# An antibody Fv against a Bacillales PRD domain

The binder covers a largely helical surface on a PRD domain-containing protein from Bacillales, where charged side chains mingle with hydrophobic ones beside short loops. All structures and changes in binding described here come from calculation, and none has been confirmed by measurement.

Target sequence: MDTLLERLEILEKSNVITENAKAICSKVIEQFVDEENASRYSMLITHLAMAVTRIERNETVYSPPDIIMNEVYLSSHFPAAVEKVAMIEKWMNGNFPEEERKFLYMHFVNVLSKP

Starting design: VH: EVQLVQSGAEVKKPGASVKVSCKASGYDITDYIMYWVRQAPGQGLEWIGEINLGKRRTNFNEKFKSRATLTVDTSTSTAYLELSSLRSEDTAVYYCARLSKDDYWGQGTLVTVSS VL: DIQMTQSPSSLSASVGDRVTITCKASQNIYYFLAWFQQKPGKAPKGLIYSATSLESGVPSRFSGSGSGTDFTLTISSLQPEDFATYYCQQDLNNKITFGQGTKVEIK

A model of the two together, with the target as the first chain:
């Protein structure tokens, strides 16, 4: 918990991420993250902060390979992953580009599939 | 489809307690925060508090913290607000709400506090 | 606590008018701002989330703008079903606060 928030603070102070990206990630931590799952969320939170920052800076990413996304789409956790991303989009000014959504689906499926 | 159905109107005397129920259907109640809001006659909306079942956490408006209790029965998918030491100014319509991807509100429960 | 101040507290308008309601936050809340519509005897209904995005099924005559501390709800051409009370709401710190409301009445 504190480690995730401290990392976000460092990234924002060094201009790696924007203030808005930090605010959105802090909200995700509050809503989804606890002491038991914090380590599982570490990569997701860092990726999310970078994704929001890329969008605000008008930067893009390549899509994940289709073979990986096919596994994600077939996961029993995919509907929940879609819902989590939709909740985050409710806090953003705009929606994630599809390439960014795909990476977030991968991360959420991974996080949700572990106890 | 998501629905929030609240218990019926209550008439209480000052000093009593009231327990308002909110039955959720169409989604997993443990995946979302349940918010409680009230509205006195002719007045605006006032946040009472919220319960995050997945994290077993509650947050309260300081005004209500000493008198309000929020609980959830996961076996019946029902959230509860209990407000104790009722006063006449607690006369209001009480709402449960899920404020996330799409907003869903219960139909409201009128609680009247009078001698 | 973050205070939300709406202006005006009430207004009268005719069908077809452009209506503008403002909401000011006591501190930077970024885009963590929602707008709700409430008709008498009914639960509130979400209109706008994240300051600018329309809720599903909300007519395009509704729009939201702003960020930080100053936010605006606009109804481009008021319809009979739009006479209601409108509330802004912030949820930056998971301690929700609402504006005091703006009542829109028929002239």

Numbering is sequential along each chain rather than following an antibody scheme. Binder residues are marked VH or VL, and unmarked residues belong to the target. Each variant is built on the running best and compared with it.

## 1. VL position 53

VL Ser53, in CDR-L2, only grazes Gly94. What does p.Ser53Lys do?

Prediction: Affinity is predicted to be higher, and the mutation is kept. The lysine hydrogen-bonds to the backbone of Glu89, Met92 and Gly94 and rests against Asn93 and Gly94. Its length probably lets it reach carbonyls that serine cannot.

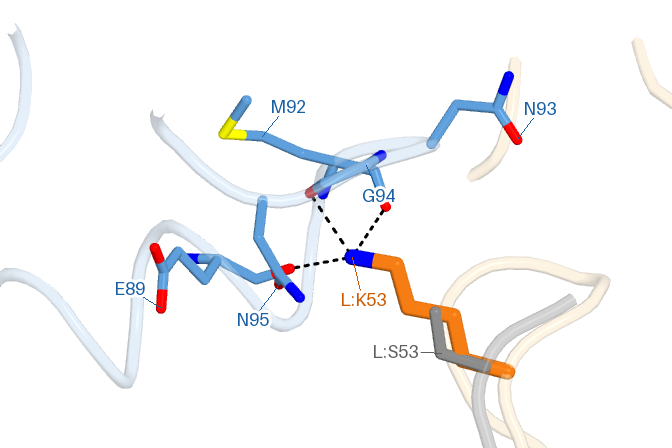
VL p.Ser53Lys near the target's Glu89, Met92 and Gly94, with the old side chain gray, the new one orange and target residues blue. Throughout, dashed lines are the polar contacts of just the one model drawn; the description keeps to bonds found in a majority of the models.

## 2. VH position 32 and VL position 53

VH Tyr32, in CDR-H1, lies against Glu83 and hydrogen-bonds to it, while VL Lys53 holds the backbone around Met92. What follows from VH p.Tyr32His with VL p.Lys53Ser?

Prediction: There is a large predicted gain, making this the running best. The histidine keeps the Glu83 bond and touches Met87, while the serine gives up the lysine's bonds. Only VH His32 now differs from the start, so it earns the credit; perhaps its smaller ring fits better.

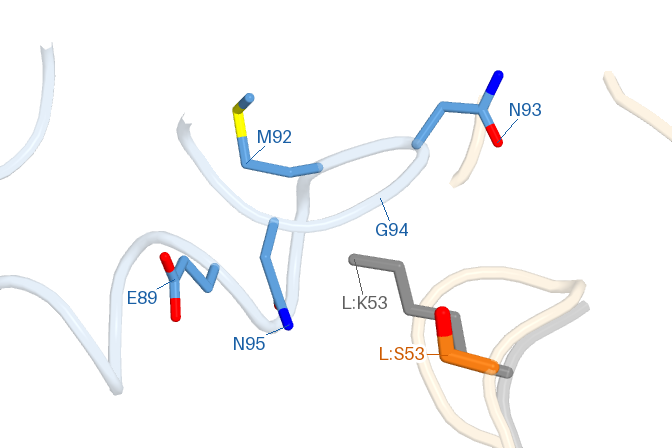
VL p.Lys53Ser near Glu89, Met92 and Gly94.

## 3. VL positions 32 and 50

VL Phe32, in CDR-L1, nestles against Ala23, Ile24, Lys27 and Trp91. VL Ser50, in CDR-L2, hydrogen-bonds to the backbone of Lys90 and Met92. How do p.Phe32Tyr and p.Ser50Asn fare together?

Prediction: The calculation strongly disfavors them and finds no reliable binding arrangement. Both add bulk and polar atoms where space may be tight, but either could be responsible.

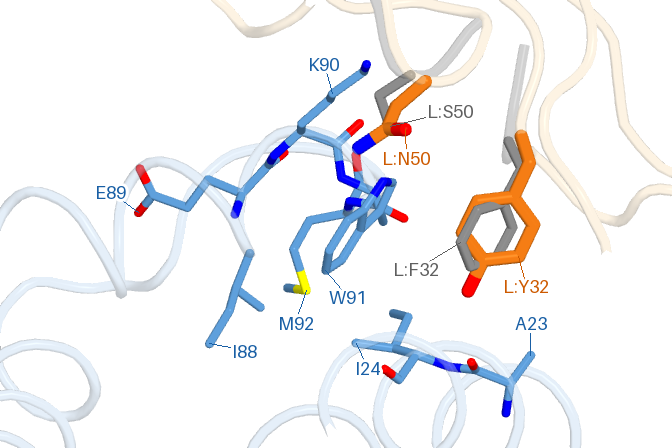
VL p.Phe32Tyr and p.Ser50Asn, overlaid on the earlier design's pose, near Ala23, Ile24, Lys90, Trp91 and Met92.

## 4. VL position 49

The framework residue VL Tyr49 leans on Lys90. What is the effect of p.Tyr49His?

Prediction: Predicted affinity is lower. Histidine still touches Lys90, but that residue changes partners, trading its salt bridge with VL Asp91 for one with VH Asp103. The larger tyrosine ring may support the lysine better.

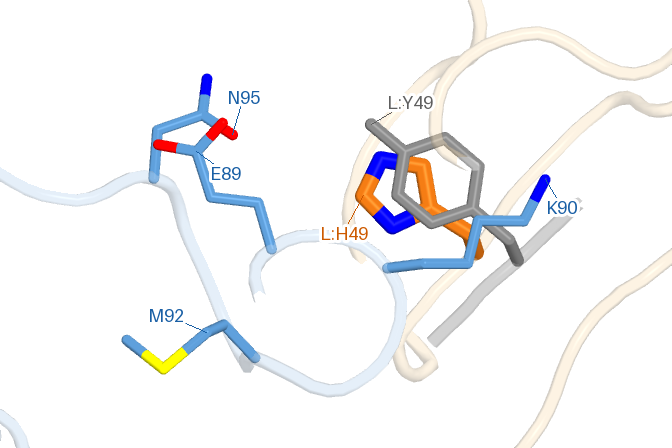
VL p.Tyr49His beside Glu89 and Lys90.

## 5. VL positions 50 and 94

VL Ser50 bonds to the backbone of Lys90 and Met92, and VL Asn94, in CDR-L3, touches Glu30. What happens with p.Ser50Asp and p.Asn94Arg?

Prediction: The pair is predicted to be severely damaging, with no dependable model of the complex. Aspartate may sit poorly against backbone carbonyls, although the arginine could equally be at fault.

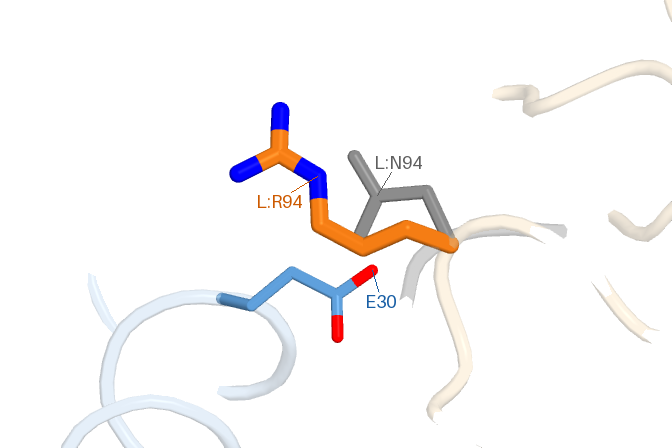
VL p.Asn94Arg, overlaid on the earlier design's pose, near Glu30.

## 6. VH position 58

VH Thr58, in CDR-H2, has no lasting contact with the target. Does p.Thr58Ile matter?

Prediction: The result is a predicted loss. Isoleucine makes no lasting contact either, and the small shifts elsewhere do not explain the outcome.

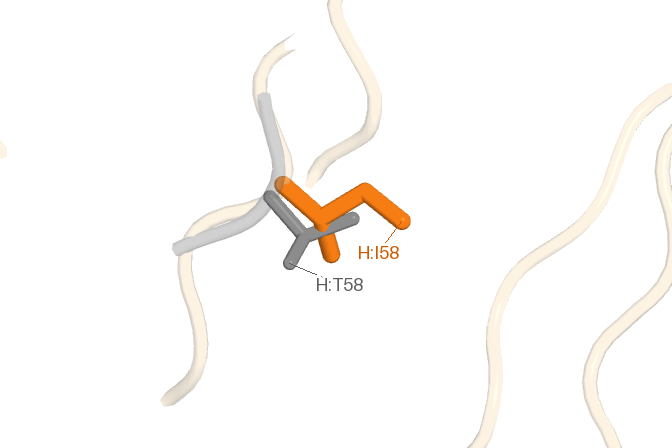
VH p.Thr58Ile, with no target residue close enough to be drawn.

## 7. VH position 101 and VL position 91

VH Lys101, in CDR-H3, lies along Ala86, Glu89 and Lys90, forming a salt bridge with Glu89 despite nearby Arg101. VL Asp91, in CDR-L3, pairs with Lys90 and bonds to Lys27 through its own backbone. What do VH p.Lys101Glu and VL p.Asp91Glu bring?

Prediction: Predicted affinity is far lower, and no credible pose emerges. VH Glu101 might repel Glu89, and the longer VL Glu91 might misplace its charge. The two effects cannot be separated.

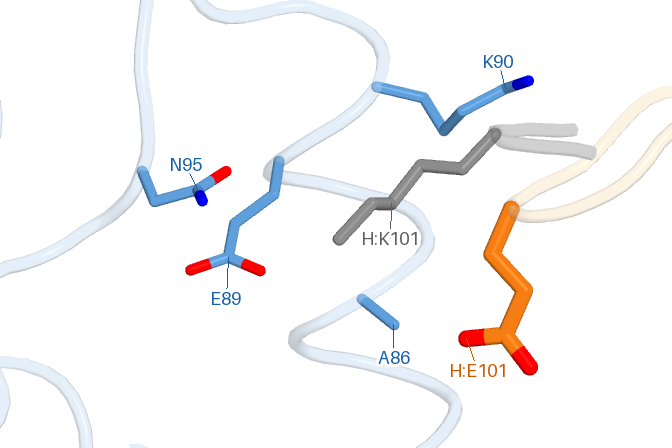
VH p.Lys101Glu near Ala86, Glu89 and Lys90.

## 8. VL position 30

VL Tyr30, in CDR-L1, covers Glu19, Asn20 and Ala23. How does p.Tyr30His compare?

Prediction: It is predicted to be tolerated, with about the same outcome, and the running best stays. Histidine covers the same residues, suggesting that either flat ring serves here.

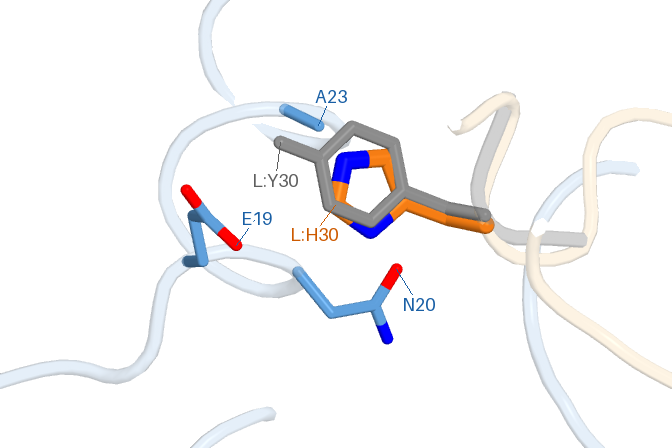
VL p.Tyr30His against Glu19, Asn20 and Ala23.

## 9. VH position 101

VH Lys101 runs past Ala86 and Lys90 and pairs with Glu89. What does p.Lys101His do on its own?

Prediction: The calculation disfavors it. Histidine settles against Glu83 and Ala86, and its backbone bonds to Lys90, but the Glu89 salt bridge disappears, as does the one between VL Asp91 and Lys90. A short, mostly neutral ring is probably a poor substitute for a long cation.

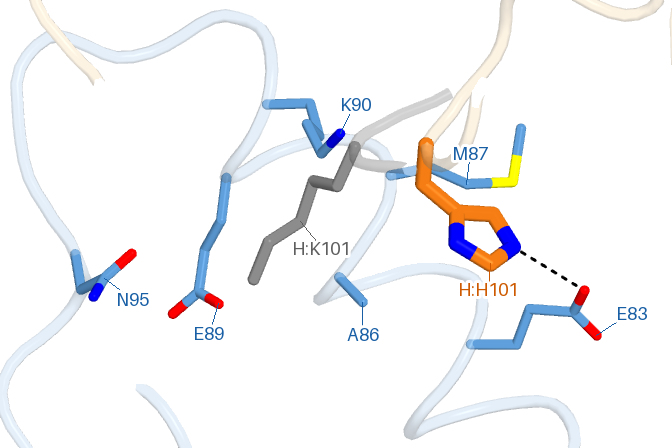
VH p.Lys101His near Glu83, Ala86, Glu89 and Lys90.

## 10. VL positions 91 and 92

VL Asp91 engages Lys27 and Lys90, while VL Leu92 just brushes Ala23 and Lys27. What comes of p.Asp91Leu with p.Leu92Tyr?

Prediction: A large loss is predicted, and the binder cannot be placed with confidence. Leucine cannot form the Lys90 salt bridge, a plausible cause, though the tyrosine may contribute.

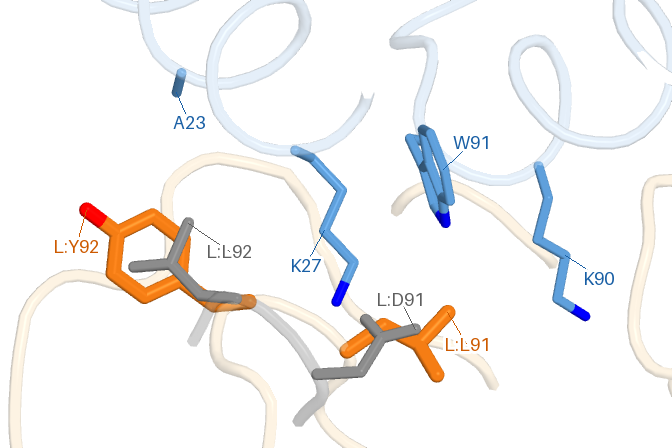
VL p.Asp91Leu and p.Leu92Tyr near Ala23, Lys27, Lys90 and Trp91.

## 11. VL position 93

VL Asn93, in CDR-L3, hydrogen-bonds to Lys27 through its own backbone. What does p.Asn93Ser change?

Prediction: It is predicted to be advantageous and joins the running best. Serine makes the same backbone bond, so the contacts leave the gain unexplained.

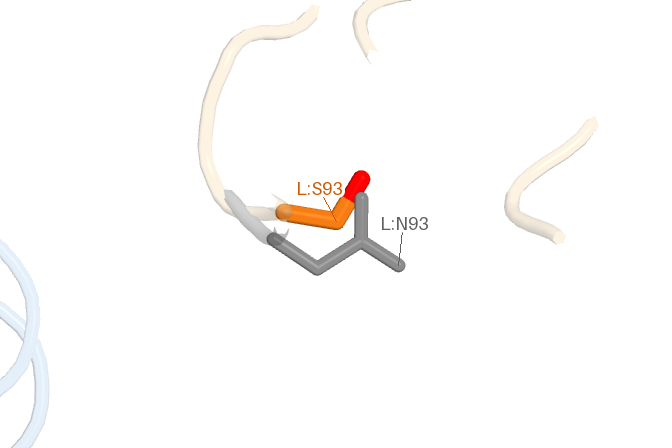
VL p.Asn93Ser, with no target residue close enough to be drawn.

## 12. VL positions 91 and 92

VL Asp91 now hydrogen-bonds to Trp91 as well as engaging Lys27 and Lys90, and VL Leu92 still skims Ala23 and Lys27. How do p.Asp91Tyr and p.Leu92Tyr fare?

Prediction: They are strongly disfavored by the calculation. Both tyrosines bond to Lys27 through their backbones, and VL Tyr91 presses against Lys90 and Trp91 and bonds to the Lys90 backbone. These contacts may not repay the missing salt bridge. However, variant 10 also carries VL Tyr92, which could be harmful in both.

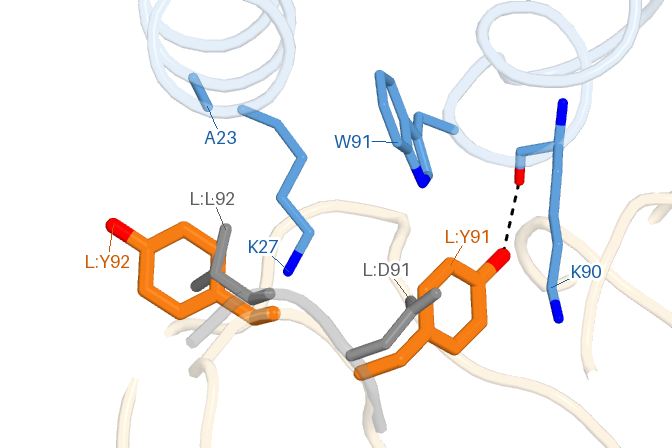
VL p.Asp91Tyr and p.Leu92Tyr near Ala23, Lys27, Lys90 and Trp91.

## 13. VH position 99

VH Leu99, in CDR-H3, contributes a hydrogen bond from its backbone to Lys90. What is the effect of p.Leu99Tyr?

Prediction: Predicted affinity is higher, and the mutation is carried forward. Tyrosine lies against Met87, Lys90 and Trp91 and hydrogen-bonds to Trp91. Its ring probably covers a hydrophobic patch that leucine leaves unfilled.

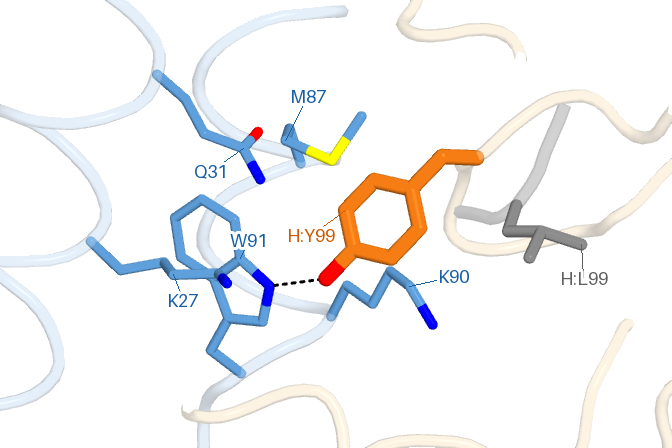
VH p.Leu99Tyr near Met87, Lys90 and Trp91.

## 14. VH position 99

VH Tyr99 contacts Met87, Lys90 and Trp91. Where does p.Tyr99Asn lead?

Prediction: It leads to a large predicted loss. Asparagine makes only glancing contact with Gln31 and Met87. Although it can form hydrogen bonds, it apparently lacks the reach and nonpolar surface that this patch rewards.

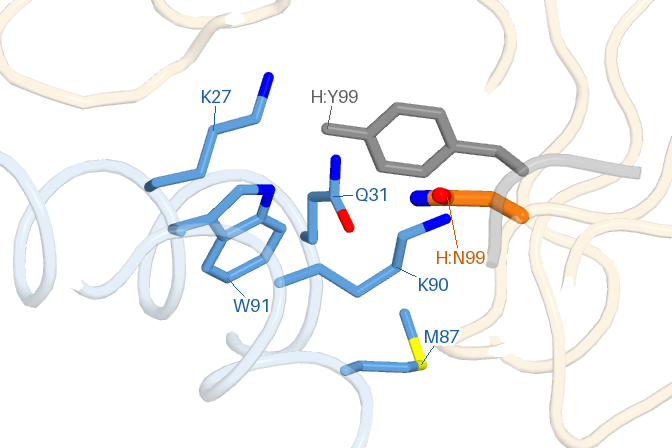
VH p.Tyr99Asn near Gln31, Met87, Lys90 and Trp91.

## 15. VH position 55

VH Lys55, in CDR-H2, lies along Glu30 to Asp34 and hydrogen-bonds to the backbone of Ile29, Glu30 and Val33. What does p.Lys55Arg do?

Prediction: Predicted affinity is about the same, so the lysine stays. Arginine exchanges those contacts for a salt bridge with Asp34, and VH Arg57 picks up a bond to the Glu30 backbone. The gains and losses seem to balance.

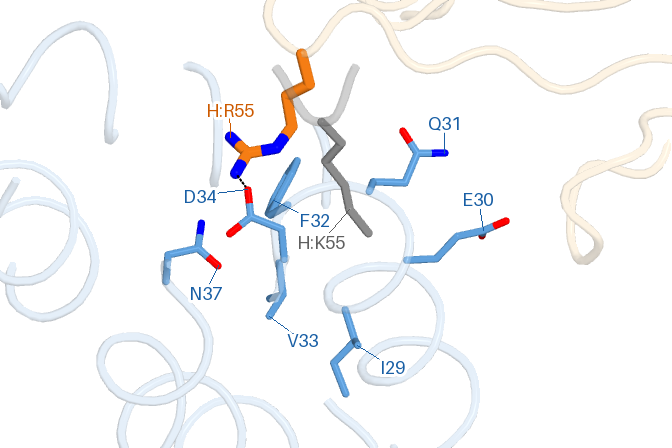
VH p.Lys55Arg near Ile29, Glu30, Val33 and Asp34.

## What this target wants from a binder

The best design is variant 13, which carries VH p.Tyr32His, VH p.Leu99Tyr and VL p.Asn93Ser. Its interface is modelled with confidence, and its predicted affinity is far higher than that of the start.

Final design: VH: EVQLVQSGAEVKKPGASVKVSCKASGYDITDHIMYWVRQAPGQGLEWIGEINLGKRRTNFNEKFKSRATLTVDTSTSTAYLELSSLRSEDTAVYYCARYSKDDYWGQGTLVTVSS VL: DIQMTQSPSSLSASVGDRVTITCKASQNIYYFLAWFQQKPGKAPKGLIYSATSLESGVPSRFSGSGSGTDFTLTISSLQPEDFATYYCQQDLSNKITFGQGTKVEIK

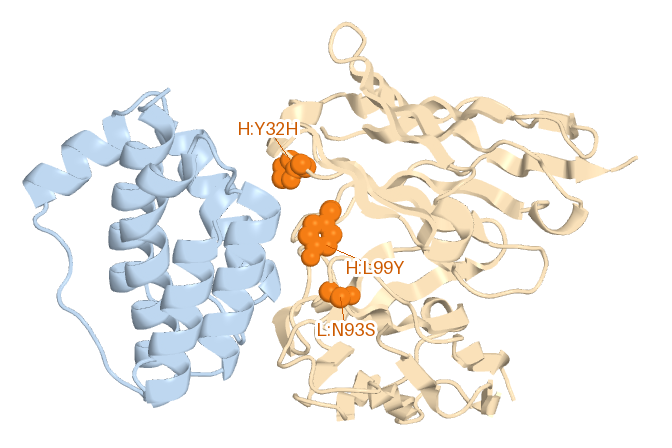
The final complex, with the target pale blue, the binder pale orange and the side chains that differ from the start shown as orange spheres.

The predictions favor aromatic side chains around Lys90 and Trp91: tyrosine at VH 99, which also covers Met87, and tyrosine at VL 49. VL Phe32 reaches Trp91 as well, though it is never changed alone. Around this core, they favor histidine at VH 32 for Glu83, lysine at VH 101 for Glu89, and serine at VL 93, whose backbone meets Lys27. Either lysine or arginine suits VH 55, and either tyrosine or histidine suits VL 30.

The predictions disfavor asparagine at VH 99, histidine at VH 101 or VL 49, and isoleucine at VH 58. Every variant that replaces VL Ser50 or VL Asp91 shows a large predicted loss, but each also carries a second mutation. Keeping a small hydroxyl beside the Met92 backbone and a short acid beside Lys90 is therefore the cautious choice.